The target is a DUF3303 domain-containing protein from Chromatiales, possibly just one domain of it: MKYLITISSRIGTEVPKPNDPPKLFAAVQAWNQLGLDEGRFDCVYGFSAGRGGVSIVNADSHEDLMRILRSSPMYHFANYDIQSLCDINTFWDIHLEAIS

The starting antibody Fv, with its heavy chain (HC) and light chain (LC) each numbered sequentially: VH: QVQLVQSGAEVKKPGSSVKVSCKASGGSDLLASDSWVRQAPGQGLEWMGGIYLFDGYINYAQKFQGRVTITADESTSTAYMELSSLRSEDTAVYYCARHEMVSFLKPGGGGGAGWIWGQGTTVTVSS VL: QSALTQPASVSASPGQSITISCTGTSSDVGDYDFVSWYQQHPGKAPKLLIFDDNFRLSGVSHRFSGSKSGNTASLTISGLQAEDEADYYCSSDEFWVKPVFGTGTKVTVL

Modelled complex:
């Protein structure tokens, strides 16, 4: 199953600050790259204006997705918006059937 | 797979300090957290504190706050736990344990949410 | 809360199945807390068996299974063997910051 994950950074707000930002950011970079290499992430992009990003994540269940997200070094410093995705051709096939 | 090797047994007098080391081989320090857990003779497991290696965040159990110091040396892949003002009730086996966060990214899942333990270090406090 | 509640001991004959319970509050064992199970033989370090409630560590016998319902997690050992005689601990992790251990269960194979 595919999920669209939109990540909003809470760093620099009233929430907890990271103890070592350079090391945290290096860990997040390594974590993202491993997810891409293993095929768990289809893509990972940062917003050009900063403070967040987007990814498409492959997970076998909602619980598998929870475990993936909670393993991120960024987990305590981010808000997540999660949307499930379906195949676009199947999406239109179903809608066409509904109006026939 | 990570392996943890701890320093040898120690005999200490009340009021002194002990510093136990825990050296990791294999795995990645960057995406891991270490904990220290002790077990008094015939007793259960008691968590003392832990450190996130990726950002240096440290959390101590309230019972040990002020007596325990946890550190890590990334250049040697070695974590340390120091317990001060030792008492006879501090006689125990002291374990380090590591949790690696990356296993959920691999196909098939599993194999990384639990802790991998060192062999333990016996600390005896006697007058 | 300082510990999760486990039965002090459980015993059964070889080939039987046993279940060890691990009970806490909803903040310790609820839907958002993950439970792990450890086996400890005398003089040895704890060995991870089950993590994330019901995932078996690679190389662990399929006779071990975990489950969770409400505030209670369970470890089941089917086909009990002499080598299963050990102490068993549950733990719960809250956001990787503060694990809470169970009181421990001694399993005796009769």
């Amino acid at each position: 199953m595919k999920y669209l994950i939109t990540i909003s950074s809470r760093i620099g707000t009233e929430v907890p600050k990271p103890n070592d930002p350079p090391k945290l950011f290096a860990a997040v970079q390594a974590w993202n790259q491993l997810g891409l290499d293993e095929g768990r992430f289809d893509c990972v992009y940062g917003f050009s204006a900063g403070r967040g990003g987007v990814s498409i994540v492959n997970a076998d269940s909602h619980e598998d997705l929870m475990r993936i997200l909670r393993s991120s070094p960024m987990y305590h410093f981010a808000n997540y918006d999660i949307q499930s995705l379906c195949d676009i051709n199947t999406f239109w096939d179903i809608h066409l059937e509904a109006i026939s | 797979q990570v392996q943890l090797v701890q320093s040898g047994a120690e005999v200490k007098k009340p009021g002194s300090s002990v510093k136990v080391s825990c050296k990791a081989s294999g795995g990645s320090d960057l995406l891991a957290s270490d904990s220290w857990v002790r077990q008094a003779p015939g007793q259960g497991l008691e968590w003392m504190g832990g450190i996130y290696l990726f950002d240096g965040y440290i959390n101590y159990a309230q019972k040990f706050q002020g007596r325990v110091t946890i550190t890590a040396d990334e250049s040697t892949s070695t974590a340390y736990m120091e317990l001060s003002s030792l008492r006879s009730e501090d006689t125990a086996v002291y374990y380090c344990a590591r949790h690696e966060m990356v296993s959920f990214l691999k196909p098939g899942g599993g194999g990384g949410a639990g802790w991998i333990w060192g062999q333990g270090t016996t600390v005896t406090v006697s007058s | 809360q300082s510990a999760l509640t486990q039965p002090a001991s459980v015993s059964a004959s070889p080939g039987q199945s046993i279940t060890i319970s691990c009970t806490g509050t909803s903040s310790d064992v609820g839907d958002y807390d993950f439970v792990s199970w450890y086996q400890q033989h005398p003089g040895k370090a704890p060995k991870l068996l089950i993590f994330d409630d019901n995932f078996r560590l690679s190389g662990v016998s399929h006779r071990f299974s975990g489950s969770k319902s409400g505030n209670t997690a369970s470890l089941t050992i089917s086909g009990l063997q002499a080598e299963d005689e050990a102490d068993y601990y549950c733990s719960s992790d809250e956001f990787w910051v503060k694990p809470v251990f169970g009181t421990g269960t001694k399993v005796t194979v009769l």

All structures and binding outcomes here are computed predictions, and none has been measured.

What happens when HC Leu53 and HC Phe54, both in CDR-H2, are swapped to Ile? By the model, the design is less likely to bind, so the start remains the parent sequence. Neither version can be placed confidently on the target, leaving no contacts to explain the drop.

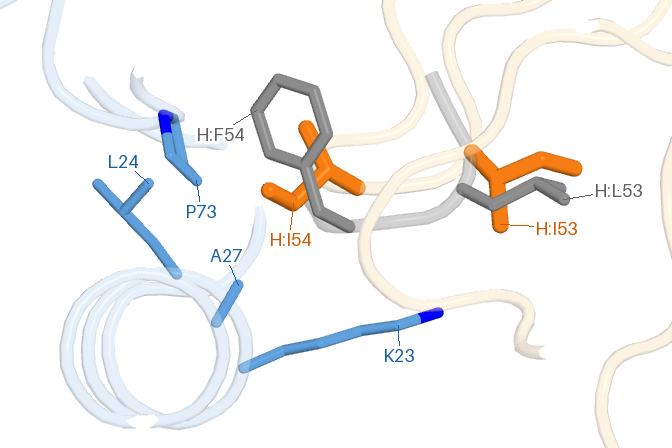
HC Leu53 to Ile and Phe54 to Ile with target Lys23, Leu24, Ala27 and Pro73, showing old side chains in gray, new ones in orange and target residues in blue. Dashes in these pictures mark polar contacts in a single prediction; the text follows the consensus of the predictions, so the two can differ.

How about HC Leu31 to Met and Gly109 to Ser, with LC Phe34 to Met and Phe95 to Tyr? The model finds binding less likely, and the swaps are dropped. They span four loops, and without a reliable pose none can be singled out.

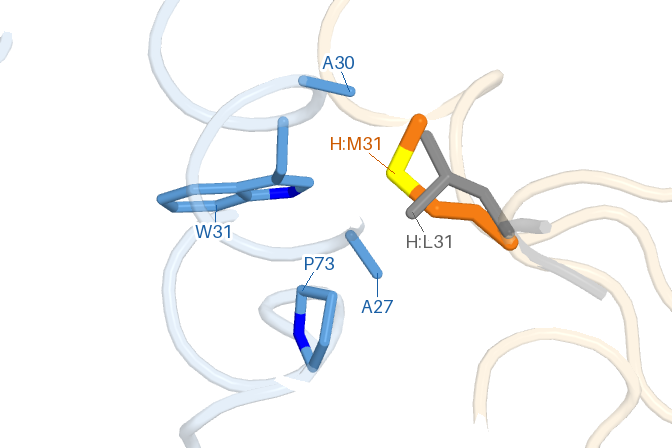
HC Leu31 to Met with target Ala27, Ala30, Trp31 and Pro73.

What comes of HC Leu31 to His, Leu53 to Lys, Tyr57 to Phe and Phe104 to Val? Predicted binding is again less likely, and the parent sequence stands. Two leucines become polar, but the placement is still too uncertain to say whether that matters.

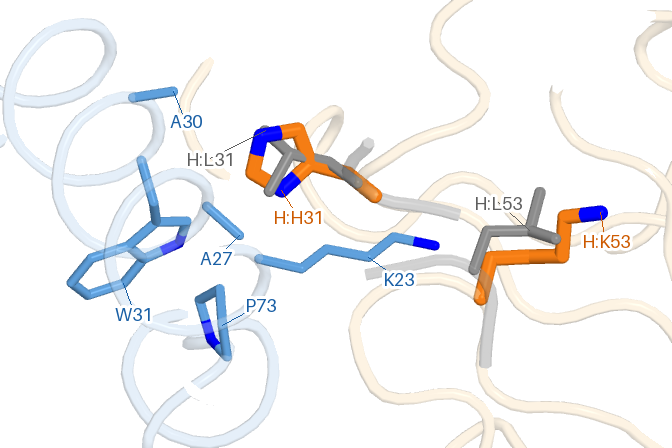
HC Leu31 to His and Leu53 to Lys with target Lys23, Ala27, Ala30, Trp31 and Pro73.

And HC Leu53 to Asn, Gly56 to Asp and Phe104 to Leu, with LC Trp96 to Tyr? This design is more likely to bind, by the model, and becomes the parent sequence. A credible pose appears. In CDR-H2, the Asn53 backbone hydrogen-bonds to target Lys23, and Asp56 forms a salt bridge with that lysine, despite lying near the like-charged target Asp20. In CDR-H3, Leu104 rests against target Arg67 and bonds through its backbone to target Arg40. In CDR-L3, Tyr96 meets the rings of target His76 and Phe77. Charge pairing and aromatic packing plausibly help, though the swaps share the credit.

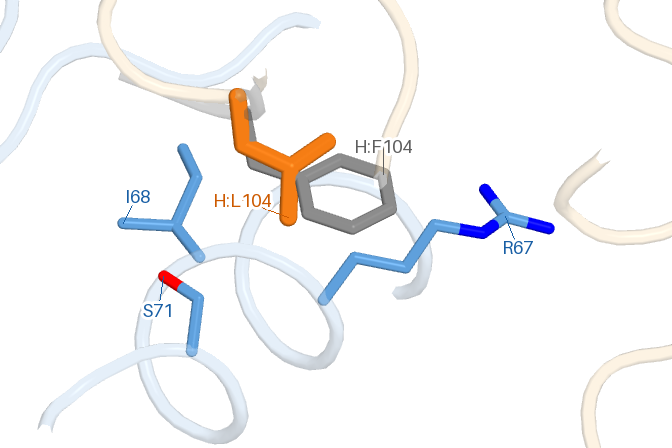
HC Phe104 to Leu with target Arg67, Ile68 and Ser71.

What do HC Met101 to Leu and Val102 to Thr do in CDR-H3? The model rates the design far more likely to bind, and both are carried forward. Like the methionine, Leu101 touches target Ser71, but it adds Pro73 and a backbone hydrogen bond to Trp31. Thr102 keeps valine's contact with target Leu34. HC Asp55 and Tyr57 gain contacts with target Asn19, and HC Leu104 with Ile68, while LC Phe34 and Phe95 leave target Arg67 and Tyr75. The pair may seat the heavy-chain loops more snugly.

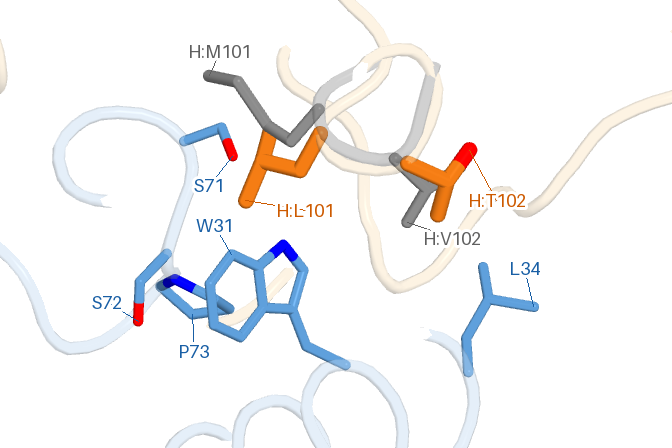
HC Met101 to Leu and Val102 to Thr with target Trp31, Leu34, Ser71, Ser72 and Pro73.

Where does a step with HC Gly110 to Asp and LC Phe55 to Tyr lead? Binding becomes more likely in the model, and the parent sequence takes both. Position 110, in CDR-H3, has no lasting target contact either way. Tyr55, in CDR-L2, lies against target Arg67 as phenylalanine did, and LC Phe95 regains target Tyr75. These small changes do not clearly explain the gain.

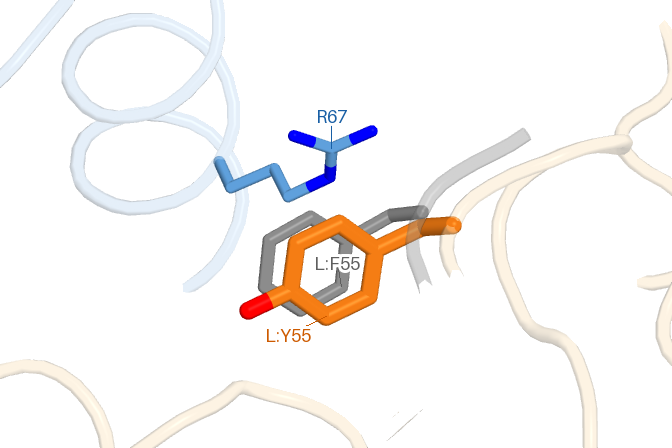
LC Phe55 to Tyr with target Arg67.

What if HC Thr102 to Val joins LC Tyr55 to Phe, Phe95 to Asn and Tyr96 to Trp? The result is far less likely to bind, by the model, and is set aside. Val102 and Phe55 keep their partners. Asn95, however, trades target Tyr75 for a hydrogen bond to His76, and Trp96 leaves His76 and Phe77 for Arg70. HC Leu101, Leu104 and Leu105 also lose contacts, suggesting that the disturbance extends beyond CDR-L3.

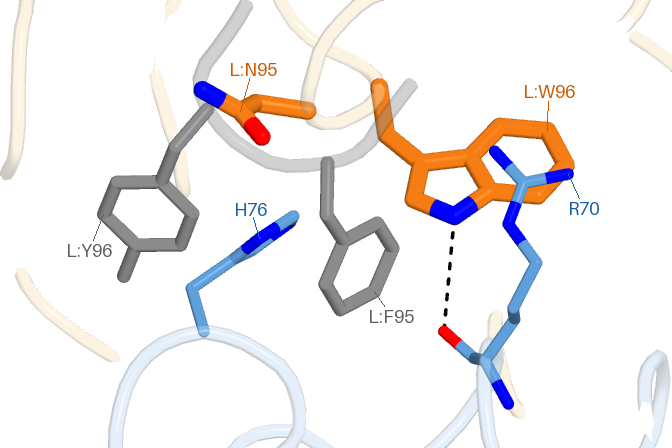
LC Tyr96 to Trp and Phe95 to Asn with target Arg70 and His76, the old binder overlaid on the new pose.

How does LC Tyr55 to Phe fare alongside LC Tyr96 to Val? The model makes binding far less likely, so both tyrosines stay. Phe55 keeps target Arg67 and adds Glu63, but Val96 has no steady partner, and LC Phe95 loses target Tyr75. Valine is probably too short to reach target His76 and Phe77, although the swap at 55 may also contribute.

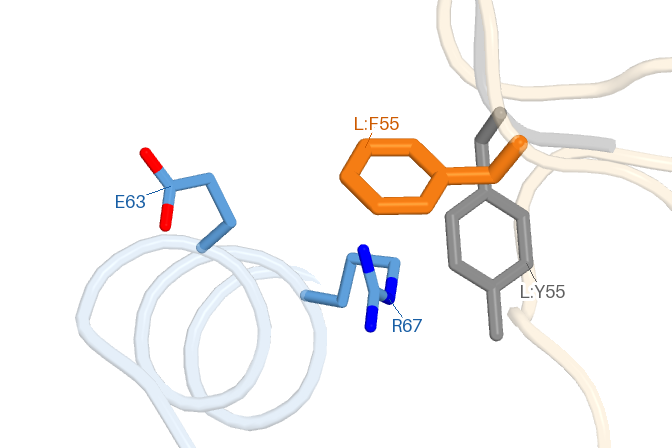
LC Tyr55 to Phe with target Glu63 and Arg67.

What follows from HC Leu105 to Ile with LC Phe95 to Trp? The design is less likely to bind in the model and is not kept. Leu105, in CDR-H3, nestles among target Trp31, Leu34, Gly35, Arg40 and Phe41, whereas isoleucine, branching nearer the backbone, misses Gly35. The larger Trp95 exchanges target Tyr75 for Ser72, Pro73 and His76, and HC Asp55 loses its backbone-to-backbone bond with target Asp20. Either change in shape could be responsible.

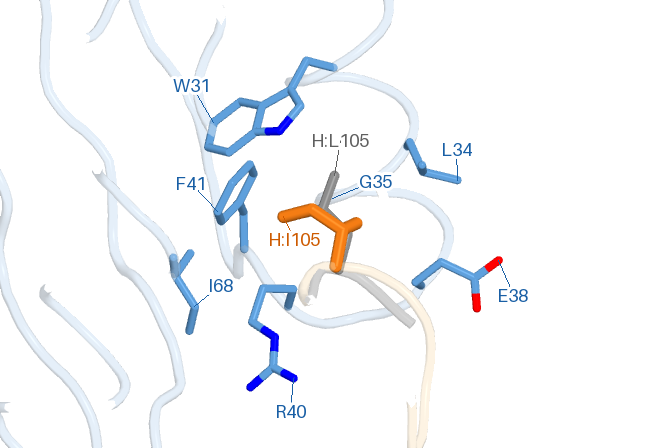
HC Leu105 to Ile with target Trp31, Leu34, Gly35, Glu38, Arg40, Phe41 and Ile68.

What is the effect of HC Leu31 to Phe and Asp55 to Ser? Predicted binding is far less likely, and the parent sequence is unchanged. The pose is no longer reliable. Leu31, in CDR-H1, had fitted against target Ala27, Ala30 and Trp31, while Asp55 had touched target Pro18 and hydrogen-bonded with Asn19 and Asp20. A ring may crowd the helix, or serine may be too short to maintain that network.

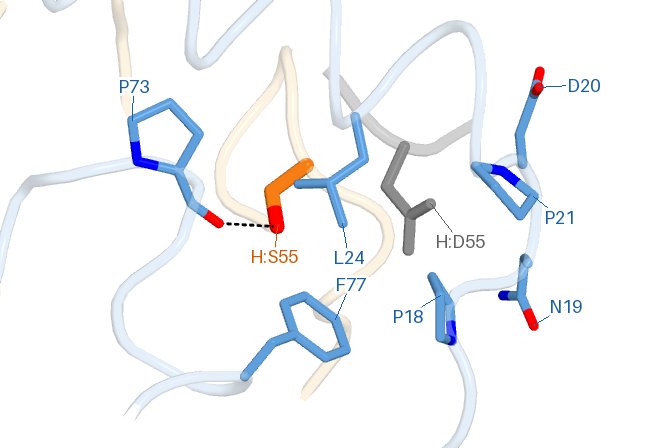
HC Asp55 to Ser with target Pro18, Asn19, Asp20, Pro21, Leu24, Pro73 and Phe77.

Suppose the swaps are HC Leu30 to Met and LC Phe34 to Glu? By the model, binding is less likely, and neither is adopted. Glu34, in CDR-L1, keeps phenylalanine's contact with target Arg70 and adds a salt bridge. Met30, in CDR-H1, keeps target Ala27 but loses Lys23, and LC Phe95 leaves target Tyr75. The new charge pair apparently does not make up for the lost packing.

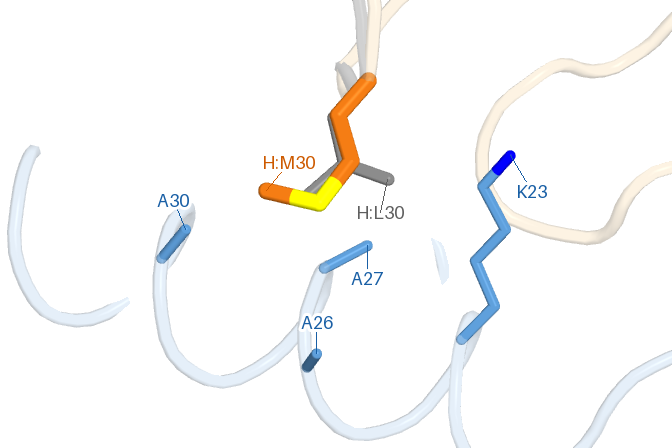
HC Leu30 to Met with target Lys23, Ala26, Ala27 and Ala30.

What about HC Leu30 to Val with HC Lys106 to Leu? This step is also modelled as less likely to bind and is discarded. In CDR-H3, Leu106 settles against target Leu34 and Glu38, which lysine only grazed. The shorter Val30, though, loses target Lys23 and merely brushes Ala27. HC Asp55 loses a backbone bond to target Asp20, and LC Phe95 loses Tyr75. Together with the methionine result, this suggests that leucine's shape suits position 30, although neither step isolates it.

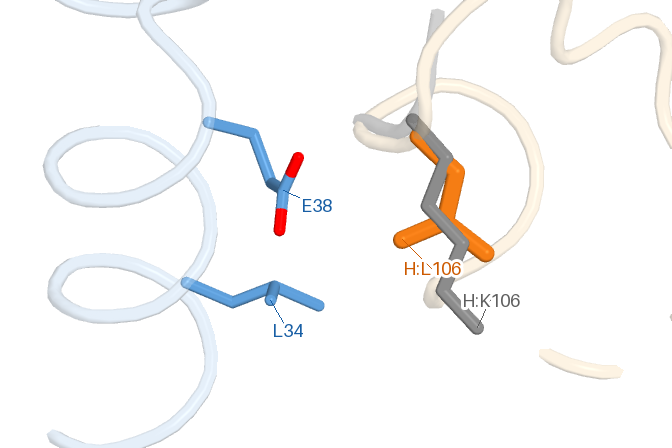
HC Lys106 to Leu with target Leu34 and Glu38.

How does the design respond to HC Asn53 to Tyr and Asp55 to Asn? It becomes far less likely to bind, by the model, so the parent sequence holds. Tyr53 loses the hydrogen bond to target Lys23 and hardly reaches it. Asn55 still bonds to the backbone of target Asn19 and Asp20, but its own backbone no longer takes part. HC Asp56 and Tyr57 also lose contacts with Asn19. Despite some gains elsewhere, CDR-H2 seems less well aligned.

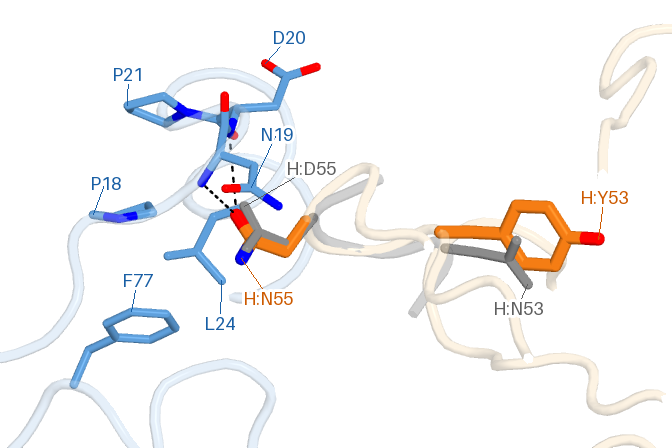
HC Asp55 to Asn and Asn53 to Tyr with target Pro18, Asn19, Asp20, Pro21, Leu24 and Phe77.

What happens with HC Asn53 to Gly and Asp56 to Gly? The model judges binding far less likely, and both swaps are rejected. Gly53 has no stable contact. Gly56 bonds backbone to backbone with target Asn19, but the salt bridge to Lys23 is gone, and the grip of HC Asp55 on target Pro18 and Asn19 loosens. Losing the hold on Lys23, along with glycine's flexibility, probably outweighs relief from the repulsion with target Asp20.

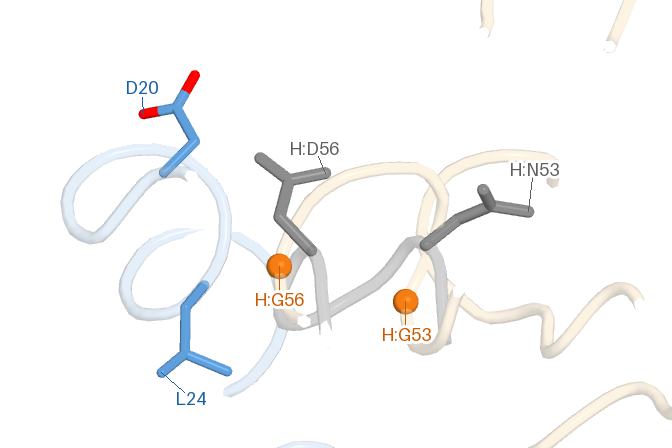
HC Asp56 to Gly and Asn53 to Gly with target Asp20 and Leu24, the old binder overlaid on the new pose.

And when HC Leu105 to Ile is paired with LC Tyr96 to Pro? The design is far less likely to bind, the model says, and is not carried forward. Ile105 now misses both target Gly35 and Arg40. Pro96, like valine before it, fails to hold target His76 and Phe77, which supports a need for tyrosine's reach without proving it.

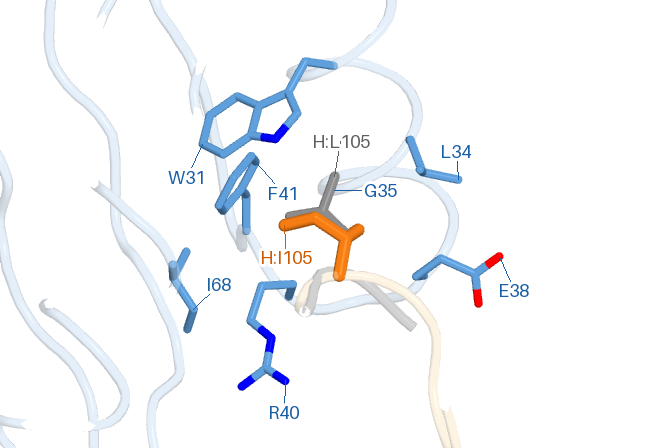
HC Leu105 to Ile with target Trp31, Leu34, Gly35, Glu38, Arg40, Phe41 and Ile68.

What results from HC Phe54 to Tyr and Leu105 to Ala? Computed binding is far less likely, and the parent sequence stays. The model can no longer place the antibody with confidence. Phe54 had lain against target Leu24 and Pro73, with a backbone bond to Leu24, and a hydroxyl may sit poorly in that nonpolar spot. Alanine, meanwhile, removes most of the side chain that filled the patch by target Trp31 and Phe41. Either could explain the loss.

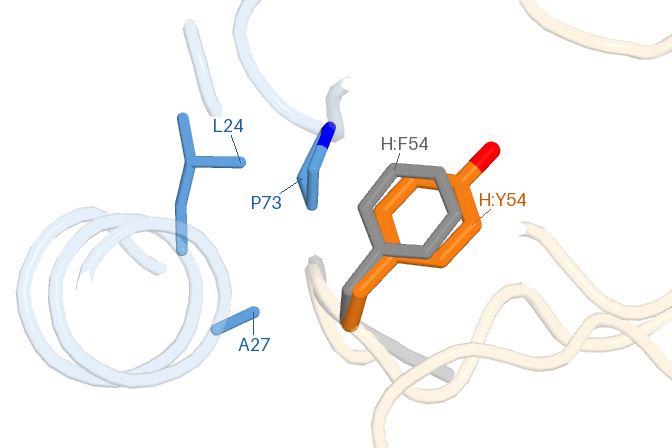
HC Phe54 to Tyr with target Leu24, Ala27 and Pro73.

The best design overall comes from the sixth step and carries HC Asn53, Asp56, Leu101, Thr102, Leu104 and Asp110 with LC Tyr55 and Tyr96. By the model it is far more likely to bind than the start, with a moderately confident interface: VH: QVQLVQSGAEVKKPGSSVKVSCKASGGSDLLASDSWVRQAPGQGLEWMGGIYNFDDYINYAQKFQGRVTITADESTSTAYMELSSLRSEDTAVYYCARHELTSLLKPGGDGGAGWIWGQGTTVTVSS VL: QSALTQPASVSASPGQSITISCTGTSSDVGDYDFVSWYQQHPGKAPKLLIFDDNYRLSGVSHRFSGSKSGNTASLTISGLQAEDEADYYCSSDEFYVKPVFGTGTKVTVL

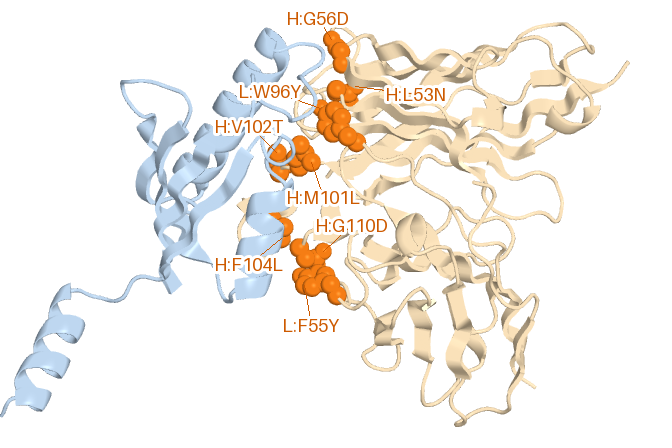
The whole final complex, with the target in pale blue, the binder in pale orange and side chains that differ from the start as orange spheres.

What does this target want from a binder? Since swaps always came in groups, the preferences at single positions are inferences. The predictions favor leucines at HC 30, 31, 101, 104 and 105, chiefly against the target's helices, with Leu105 filling the patch around target Trp31, Leu34 and Phe41 and HC Thr102 beside Leu34. In CDR-H2 they favor Phe54 against target Leu24 and Pro73, flanked by small polar residues: Asn53, Asp55 and Asp56 bond to target Asn19, Asp20 and Lys23.

Acidic side chains meet the target's positive charges, with HC Asp56 and framework Glu74 at Lys23, and LC Asp52 at Arg67 and Arg70. Aromatic rings supply the remaining light-chain contacts: Phe34 at target Arg70, Tyr55 at Arg67, Phe95 at Tyr75, and Tyr96 at His76 and Phe77.

The predictions argue against reshaping or shrinking HC Leu30 and Leu105, disturbing HC 53 to 56, or replacing LC Tyr96 with Val, Pro or Trp. They also suggest that a new salt bridge or hydrogen bond may not pay when established packing is lost along with it.